Engineer: A loop arginine, held by both charged and hydrophobic antibody side chains, marks this site on a T9SS C-terminal target domain-containing protein from Chitinophaga.

The target sequence is: MYCWSLLFFIHINVTDMQQLPANKGRVRIQVPSLAFEQGTVQCTIYDAQQMPVRMIPLEAGHVRGVYTLQLASLPSGEYTVQVKGQQLAVKLEH

The starting Fv is: VH: EVKLEESGGGLVQPGGSMKLSCVASGFTNNIYIVNWVRQSPEKGLEWVAEIMILTSGDVTYYAESVKGRFTISSDKSKRSVYLQMNNLRAEDTGIYFCSLLVLGNEYWGQGTLVTVSS VL: QAVVTQESALTTSPGETVTLTCRSSTGAVDDSHYVNWVQEKPDHLFTGLIGGTDYRIPGVPARFSGSLIGDKAALTITGAQTDDEAIYFCALTIKNTMVFGGGTKLTVL

Computed backbone of the complex, before any changes:
């Protein structure tokens, strides 16, 4: 069972969030809004079936909001990264 | 074919002002970062200021040595970034470069010479 | 104020592998520092090589690679060529500031 409709509606919102290039097994994202936040923010990775496969704490307040996610243990494919209600489709390659 | 071109350098007396320009072309992205970096024989490469261009609004950062004297700004319609330098000191002498970071790729301009001398 | 330290000079020969390092006074260098490597050739010609520790910027020859080795960032040139003779700078982003190292002059003899 999966919640496609909820994730779909969240994904409609416009965001500055983007994927940056990274070496294989890693996913690099930019989340500019985190440059203005404090504390730890939850990053959730969903697989192609919209099942959560990783939950990663991000330390907010980094300049530029750039984070490199170490995802070598996941198969190559498309994933959805969710941060603060914003979603980004990303591609992981090995 | 991303291209950067700096301009506006020259000779200025201590306490004077100068405005540098950086024109960036060859990309269509709405999110990008421009840095001003200066080079001198005494200090090597020294970061001066950054502007992060976002759809939600620009964010600026400054090196401690230039805070309160320098202002970085943009004109997005011209793909241009500016560095307004006030109350210049001899220590500000150097070649000023702009660099562009867009989708993780980094590009540099040719530099413009600023000489602060009495 | 963070200080970024590089070897002042290194000498290598064509075909050899050479590794340049980049150390921070604030502690171990990691991915959060978004390490950049930049090459300077005469006259003040700067070319970005590596972004974010290990991402080789498009157009940069495959002999250049970036990594973390121990507490330092590293730039490795595998099979150095005579036109790799240049000054190499690393830069770290620490909090709200970018900090350049002093640069490594690489001589290829």
């Amino acid at each position: 069972m999966y919640c496609w409709s909820l994730l779909f509606f969240i994904h409609i919102n416009v965001t500055d969030m983007q994927q940056l290039p990274a070496n294989k097994g890693r996913v690099r994202i930019q989340v500019p809004s985190l440059a203005f936040e404090q504390g730890t923010v939850q990053c959730t990775i969903y697989d192609a079936q919209q099942m959560p496969v990783r939950m990663i704490p991000l330390e907010a307040g980094h300049v530029r909001g750039v984070y490199t996610l170490q995802l070598a243990s996941l198969p190559s494919g498309e994933y959805t990264v969710q941060v603060k209600g914003q979603q980004l489709a990303v591609k992981l390659e090995h | 074919e991303v291209k950067l071109e700096e301009s506006g350098g020259g000779l200025v007396q201590p306490g004077g002002s100068m405005k540098l320009s950086c024109v960036a072309s060859g990309f269509t992205n709405n999110i990008y970062i421009v840095n001003w970096v200066r080079q001198s024989p005494e200090k090597g490469l020294e970061w001066v200021a950054e502007i992060m261009i976002l759809t939600s609004g620009d964010v600026t950062y400054y090196a401690e040595s230039v805070k309160g004297r320098f202002t970085i700004s943009s004109d997005k319609s011209k793909r241009s970034v500016y560095l307004q330098m006030n109350n210049l000191r001899a220590e500000d002498t150097g070649i000023y470069f702009c660099s562009l970071l867009v989708l993780g790729n980094e590009y540099w301009g040719q530099g413009t010479l600023v000489t602060v001398s009495s | 104020q963070a200080v970024v330290t590089q070897e002042s000079a290194l000498t290598t020969s064509p075909g050899e592998t050479v590794t340049l390092t980049c150390r921070s006074s604030t502690g171990a260098v990691d991915d959060s520092h978004y390490v950049n490597w930049v090459q300077e050739k005469p006259d003040h010609l700067f070319t970005g090589l590596i972004g974010g520790t290990d991402y080789r910027i498009p157009g940069v020859p495959a002999r250049f690679s970036g990594s973390l080795i121990g507490d330092k960032a590293a730039l490795t040139i595998t099979g150095a060529q005579t036109d790799d003779e240049a000054i190499y700078f690393c830069a770290l982003t620490i909090k709200n500031t970018m900090v350049f190292g002093g640069g490594t002059k690489l001589t290829v003899l």

How do they meet?

Analyst: Every structure and outcome here is a computed prediction, with no experiment behind it. Numbering is sequential along each chain; binder residues carry VH or VL, and unprefixed residues are the target's. That arginine, R64, forms a salt bridge with VH E50 and lies against VH I33 and VH M52. CDR-H2 hydrogen-bonds to D16, while VL reaches P21, R26, R28 and V63.

Engineer: VL Y55 rests on P21, and VL T93 on V63. What does VL Y55->K/T93->V do?

Analyst: It ranks far worse than the start, which remains the incumbent, our best so far. No reliable pose emerges. Losing an aromatic ring against proline may hurt, but the mutations cannot be separated here.

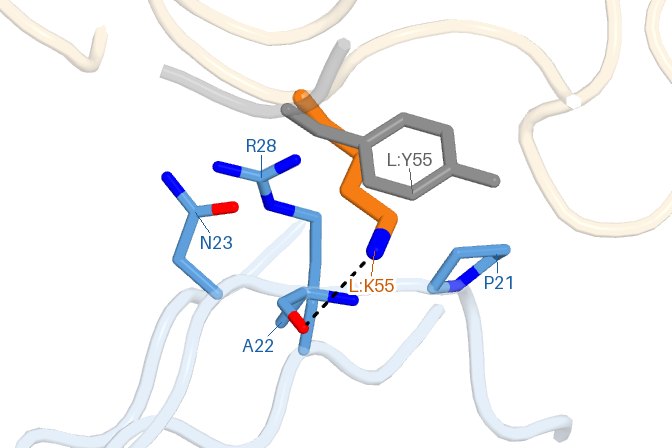
VL Y55->K near P21, A22, N23 and R28, with the old side chain gray, the new one orange and target residues blue. Only one of the repeated predictions is pictured each time, with dashes for its possible hydrogen bonds; the discussion ignores those that don't recur across predictions.

Engineer: VH S56 hydrogen-bonds to D16 through backbone and side chain, and VL N96 grazes V63. How about VH S56->A/VL N96->Q?

Analyst: The ranking hardly moves, so neither is kept. Alanine retains the backbone bond, and glutamine settles against V63. The serine hydroxyl seems dispensable, unless the glutamine offsets its loss.

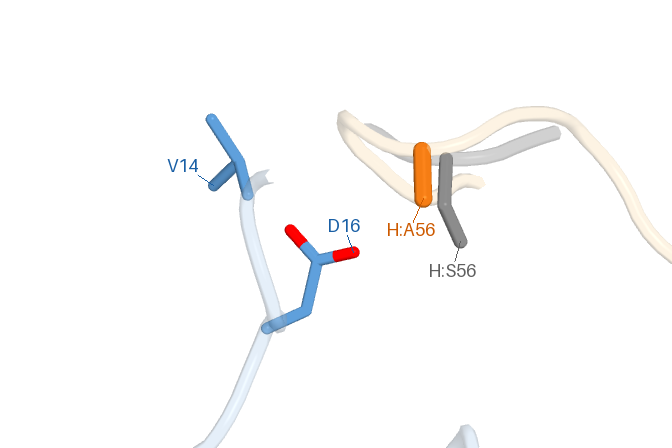
VH S56->A beside V14 and D16.

Engineer: And VH S56->R/VL G51->L, changing that serine and a framework glycine that brushes R28?

Analyst: The calculation strongly disfavors it and cannot place the binder with confidence. Either larger side chain could crowd the interface.

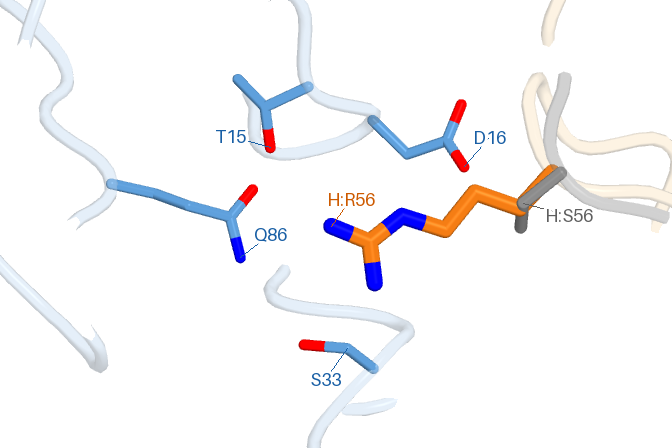
VH S56->R laid onto the earlier pose, near T15, D16, S33 and Q86.

Engineer: What about VL N96->S, at that glancing contact with V63?

Analyst: It ranks level with the incumbent, which stays. Serine also only skims V63, suggesting this position contributes little.

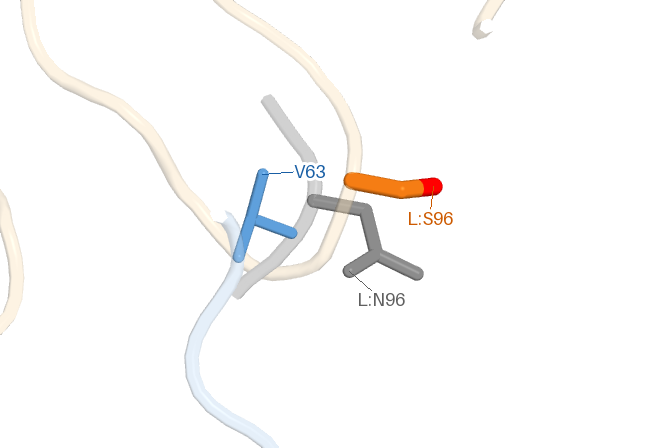
VL N96->S beside V63.

Engineer: VH T55 also bonds to D16 through backbone and side chain. What comes of VH T55->R?

Analyst: Essentially a tie, and threonine stays. Arginine keeps the backbone bond, lies against V14 and hydrogen-bonds to the T15 backbone, perhaps compensating for the missing hydroxyl.

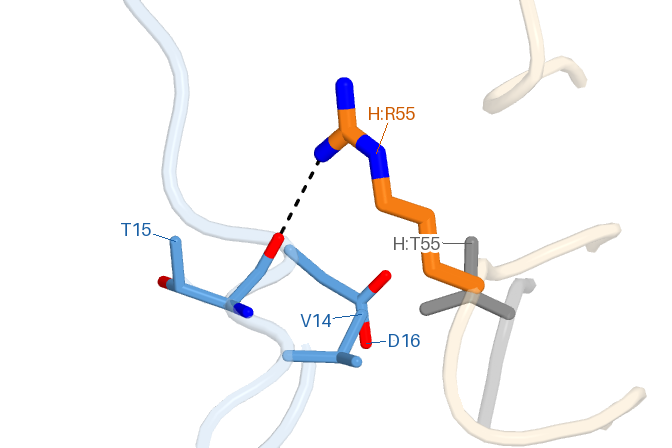
VH T55->R with V14, T15 and D16.

Engineer: VH G104, in CDR-H3, just reaches L20 and P21. How does VH G104->D fare?

Analyst: It ranks far better and becomes the incumbent. Aspartate forms a salt bridge with R28, which loses its bond to the VL G52 backbone. V63 gains a backbone hydrogen bond with VL S32 and packing from VL Y34. Giving the arginine a complementary charge probably drives the gain.

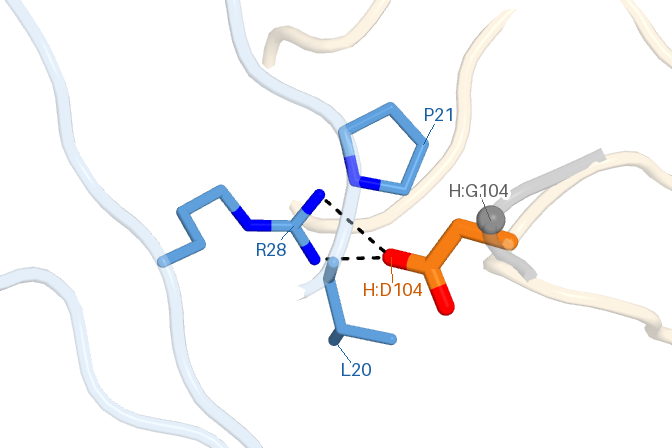
VH G104->D with L20, P21 and R28.

Engineer: VH I33 lies against R64. What happens with VH I33->M?

Analyst: This variant is heavily disfavored, with no dependable pose. The space beside R64 may suit compact, branched isoleucine better than long, flexible methionine.

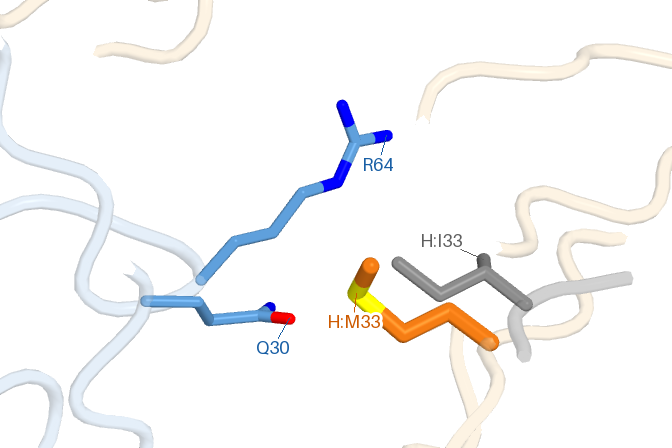
VH I33->M near Q30 and R64.

Engineer: VH L54 sits against D16 and P32, while VL M98 scarcely meets R64. What of VH L54->S/VL M98->E?

Analyst: The calculation favors the pair, and both carry forward. Serine hydrogen-bonds to D16 while staying against P32, and glutamate forms a salt bridge with R64. VH I31 gains M17, Q18 and Q30, although VL S32 leaves H62 and V63, and VL Y34 leaves V63. Each mutation replaces a hydrophobic group beside a charge with a polar partner, so either or both could be responsible.

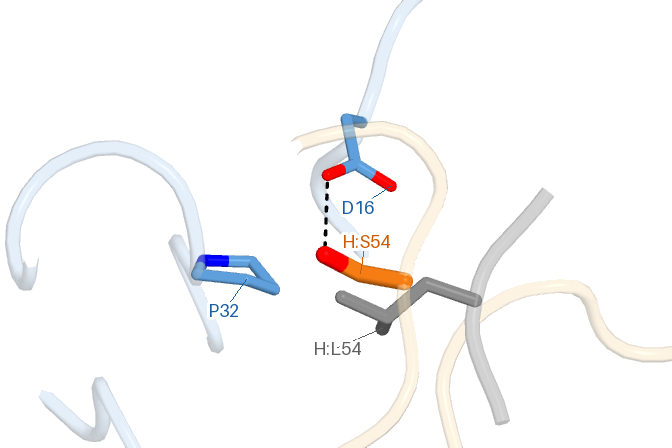
VH L54->S with D16 and P32.

Engineer: VH M52 now contacts P32 and R64. Where does VH M52->Q land?

Analyst: It ranks better and joins the incumbent. Glutamine only brushes R64, while VL Y34 regains V63 and VL T93 picks up R64. VH S56 loses contact with F36, and VL D31 its salt bridge with R26. These exchanges do not clearly explain the gain, though a polar residue may suit the charged surroundings.

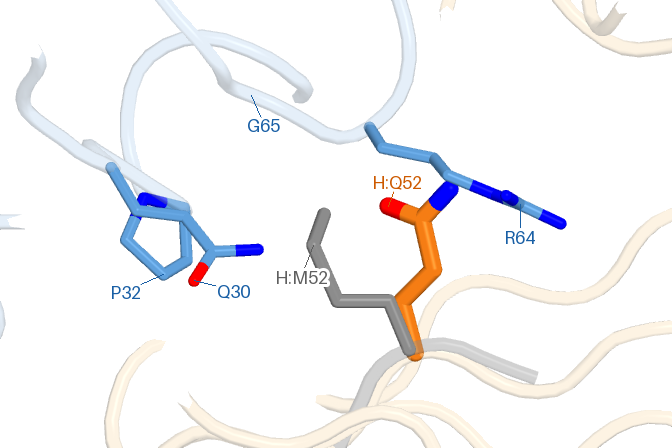
VH M52->Q among Q30, P32, R64 and G65.

Engineer: VH S56 still bonds to D16 and also touches S33. What about VH S56->P?

Analyst: That ranks far worse, and no trustworthy pose appears. Since alanine was tolerated in an earlier pair, the backbone is the likely issue: proline has no amide hydrogen to offer D16 and restricts the loop's shape.

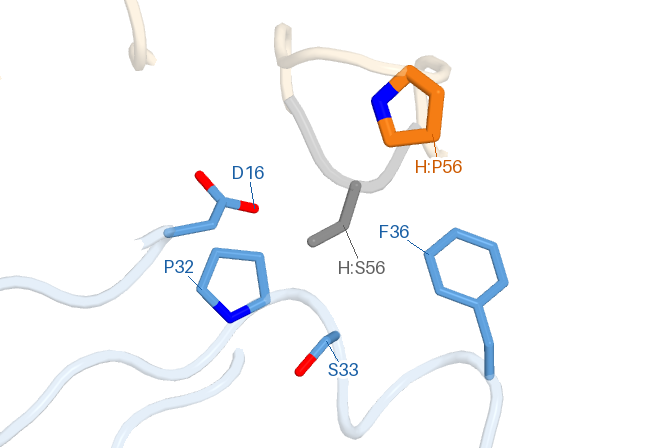
VH S56->P laid onto the earlier pose, near D16, P32, S33 and F36.

Engineer: How does VL Y55->L do, replacing the ring against P21?

Analyst: It is disfavored, so tyrosine stays. Leucine contacts P21 and A22, but VH D104 loses its packing against L20 and P21, and VL T93 leaves R64. The ring may help seat the neighboring loops.

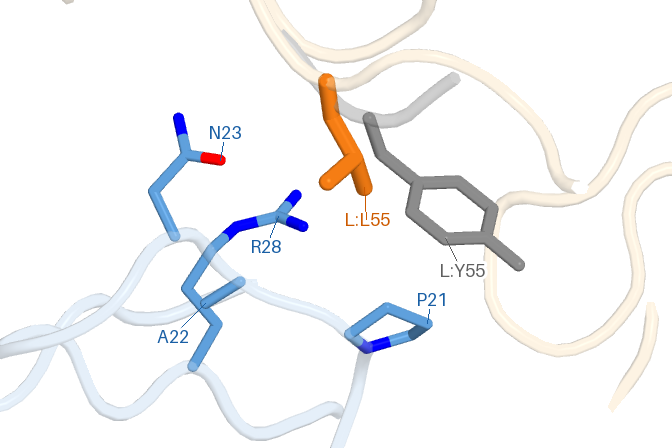
VL Y55->L near P21, A22, N23 and R28.

Engineer: VH G57 skims F36, and VL K95 lightly meets V63 and R64. What does VH G57->L/VL K95->T give?

Analyst: A far worse ranking. Leucine presses against F36 and threonine grazes V63, but VH E50 and VH L101 lose packing with R64, and VH S56 with S33, even as VH Q52 closes on R64. Replacing glycine may distort CDR-H2, though losing the lysine could also matter.

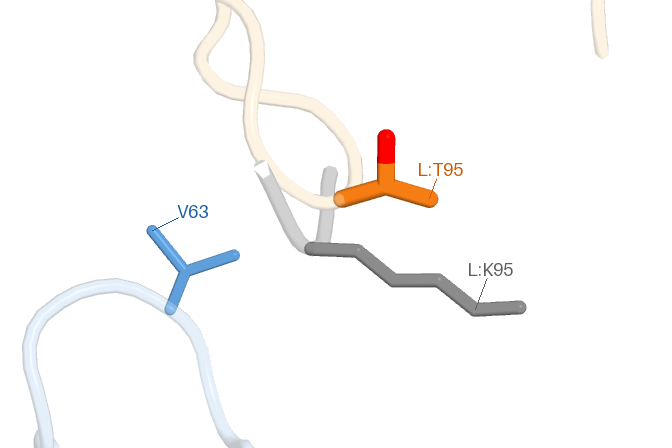
VL K95->T beside V63.

Engineer: VH I31 nestles among D16, M17, Q18, Q30 and P32, its backbone bonded to Q18. VL D30 has no consistent target contact. And VH I31->R/VL D30->E?

Analyst: The calculation disfavors it strongly, leaving the pose uncertain. Arginine fitting poorly into the isoleucine's niche is the likelier cause, but no variant isolates it.

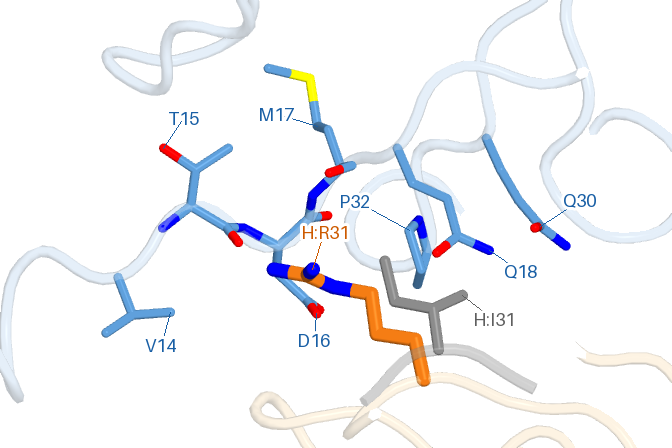
VH I31->R laid onto the earlier pose, with neighbors including D16, M17, Q18, Q30 and P32.

Engineer: VH S54 bonds to D16 and touches P32. What follows from VH S54->D?

Analyst: It ranks far worse. The binder adopts a different pose, where the aspartate forms a salt bridge with the target's R54 and a hydrogen bond with S73. Repulsion from D16 plausibly destabilizes the original arrangement.

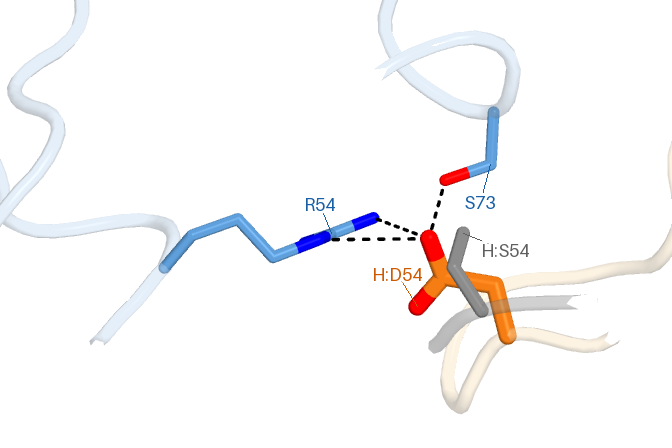
VH S54->D with target R54 and S73, the old binder laid onto the new pose.

Engineer: VH N29 just reaches Q18, as VH G57 does F36. How about VH N29->D/G57->L?

Analyst: It is sharply disfavored. Aspartate stays marginal to Q18, and leucine again meets F36. VH Q52 and VL N96 gain contacts with R64, but VH E50 loses its packing there, and VH S56 loses S33 and its backbone bond to D16. Similar losses in both variants with this leucine cast suspicion on it, though it never appears alone.

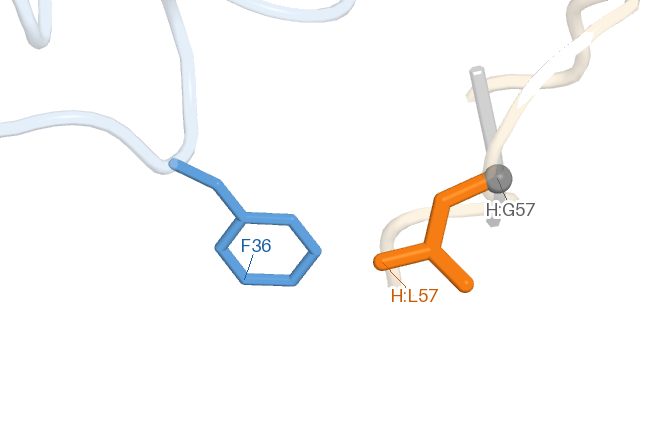
VH G57->L beside F36.

Engineer: And VL K95->N, at the fringe of V63 and R64?

Analyst: That ranks worse, so lysine stays. Asparagine makes no lasting target contact, and VL T93 loses R64. The lysine may help position CDR-L3 despite its light touch.

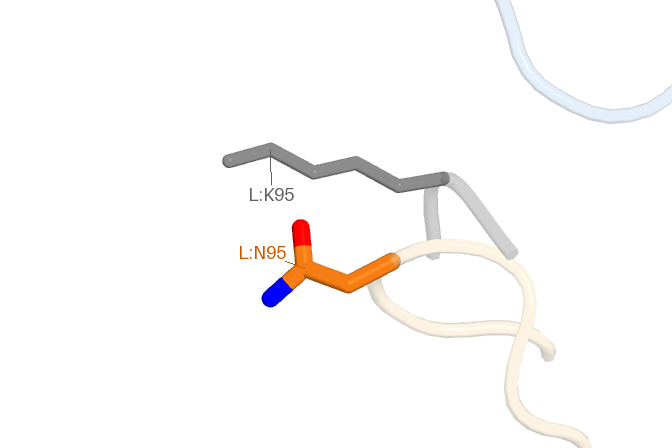
VL K95->N, with no target residue close enough to draw.

Engineer: Which design comes out best overall?

Analyst: The one carrying VH M52->Q/L54->S/G104->D and VL M98->E. It ranks far better than the start, with a confidently predicted interface.

Its sequence is: VH: EVKLEESGGGLVQPGGSMKLSCVASGFTNNIYIVNWVRQSPEKGLEWVAEIQISTSGDVTYYAESVKGRFTISSDKSKRSVYLQMNNLRAEDTGIYFCSLLVLDNEYWGQGTLVTVSS VL: QAVVTQESALTTSPGETVTLTCRSSTGAVDDSHYVNWVQEKPDHLFTGLIGGTDYRIPGVPARFSGSLIGDKAALTITGAQTDDEAIYFCALTIKNTEVFGGGTKLTVL

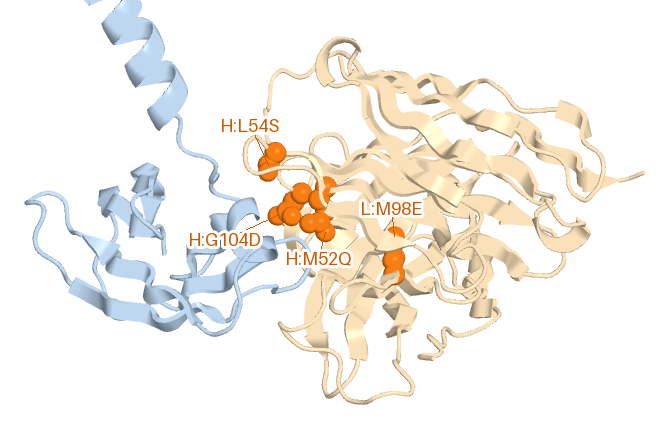
The whole final complex, target pale blue and binder pale orange, with side chains that differ from the start as orange spheres.

Engineer: What does this target want from a binder?

Analyst: The predictions favor acids facing its arginines: VH D104 at R28, the clearest single gain, VH E50 and VL E98 at R64, and VL D54 at R26. Around D16 they favor neutral hydrogen-bond donors, namely VH S54 and the backbone of VH T55 and VH S56. They prefer glutamine to methionine at VH 52, with packing from branched VH I31 and VH I33 and aromatic VL Y34 and VL Y55.

They argue against aspartate at VH 54, proline at VH 56, methionine at VH 33, leucine at VL 55 and asparagine at VL 95. On the weaker evidence of paired mutations, they also favor keeping the glycines at VH 57 and VL 51, and avoiding arginine at VH 31.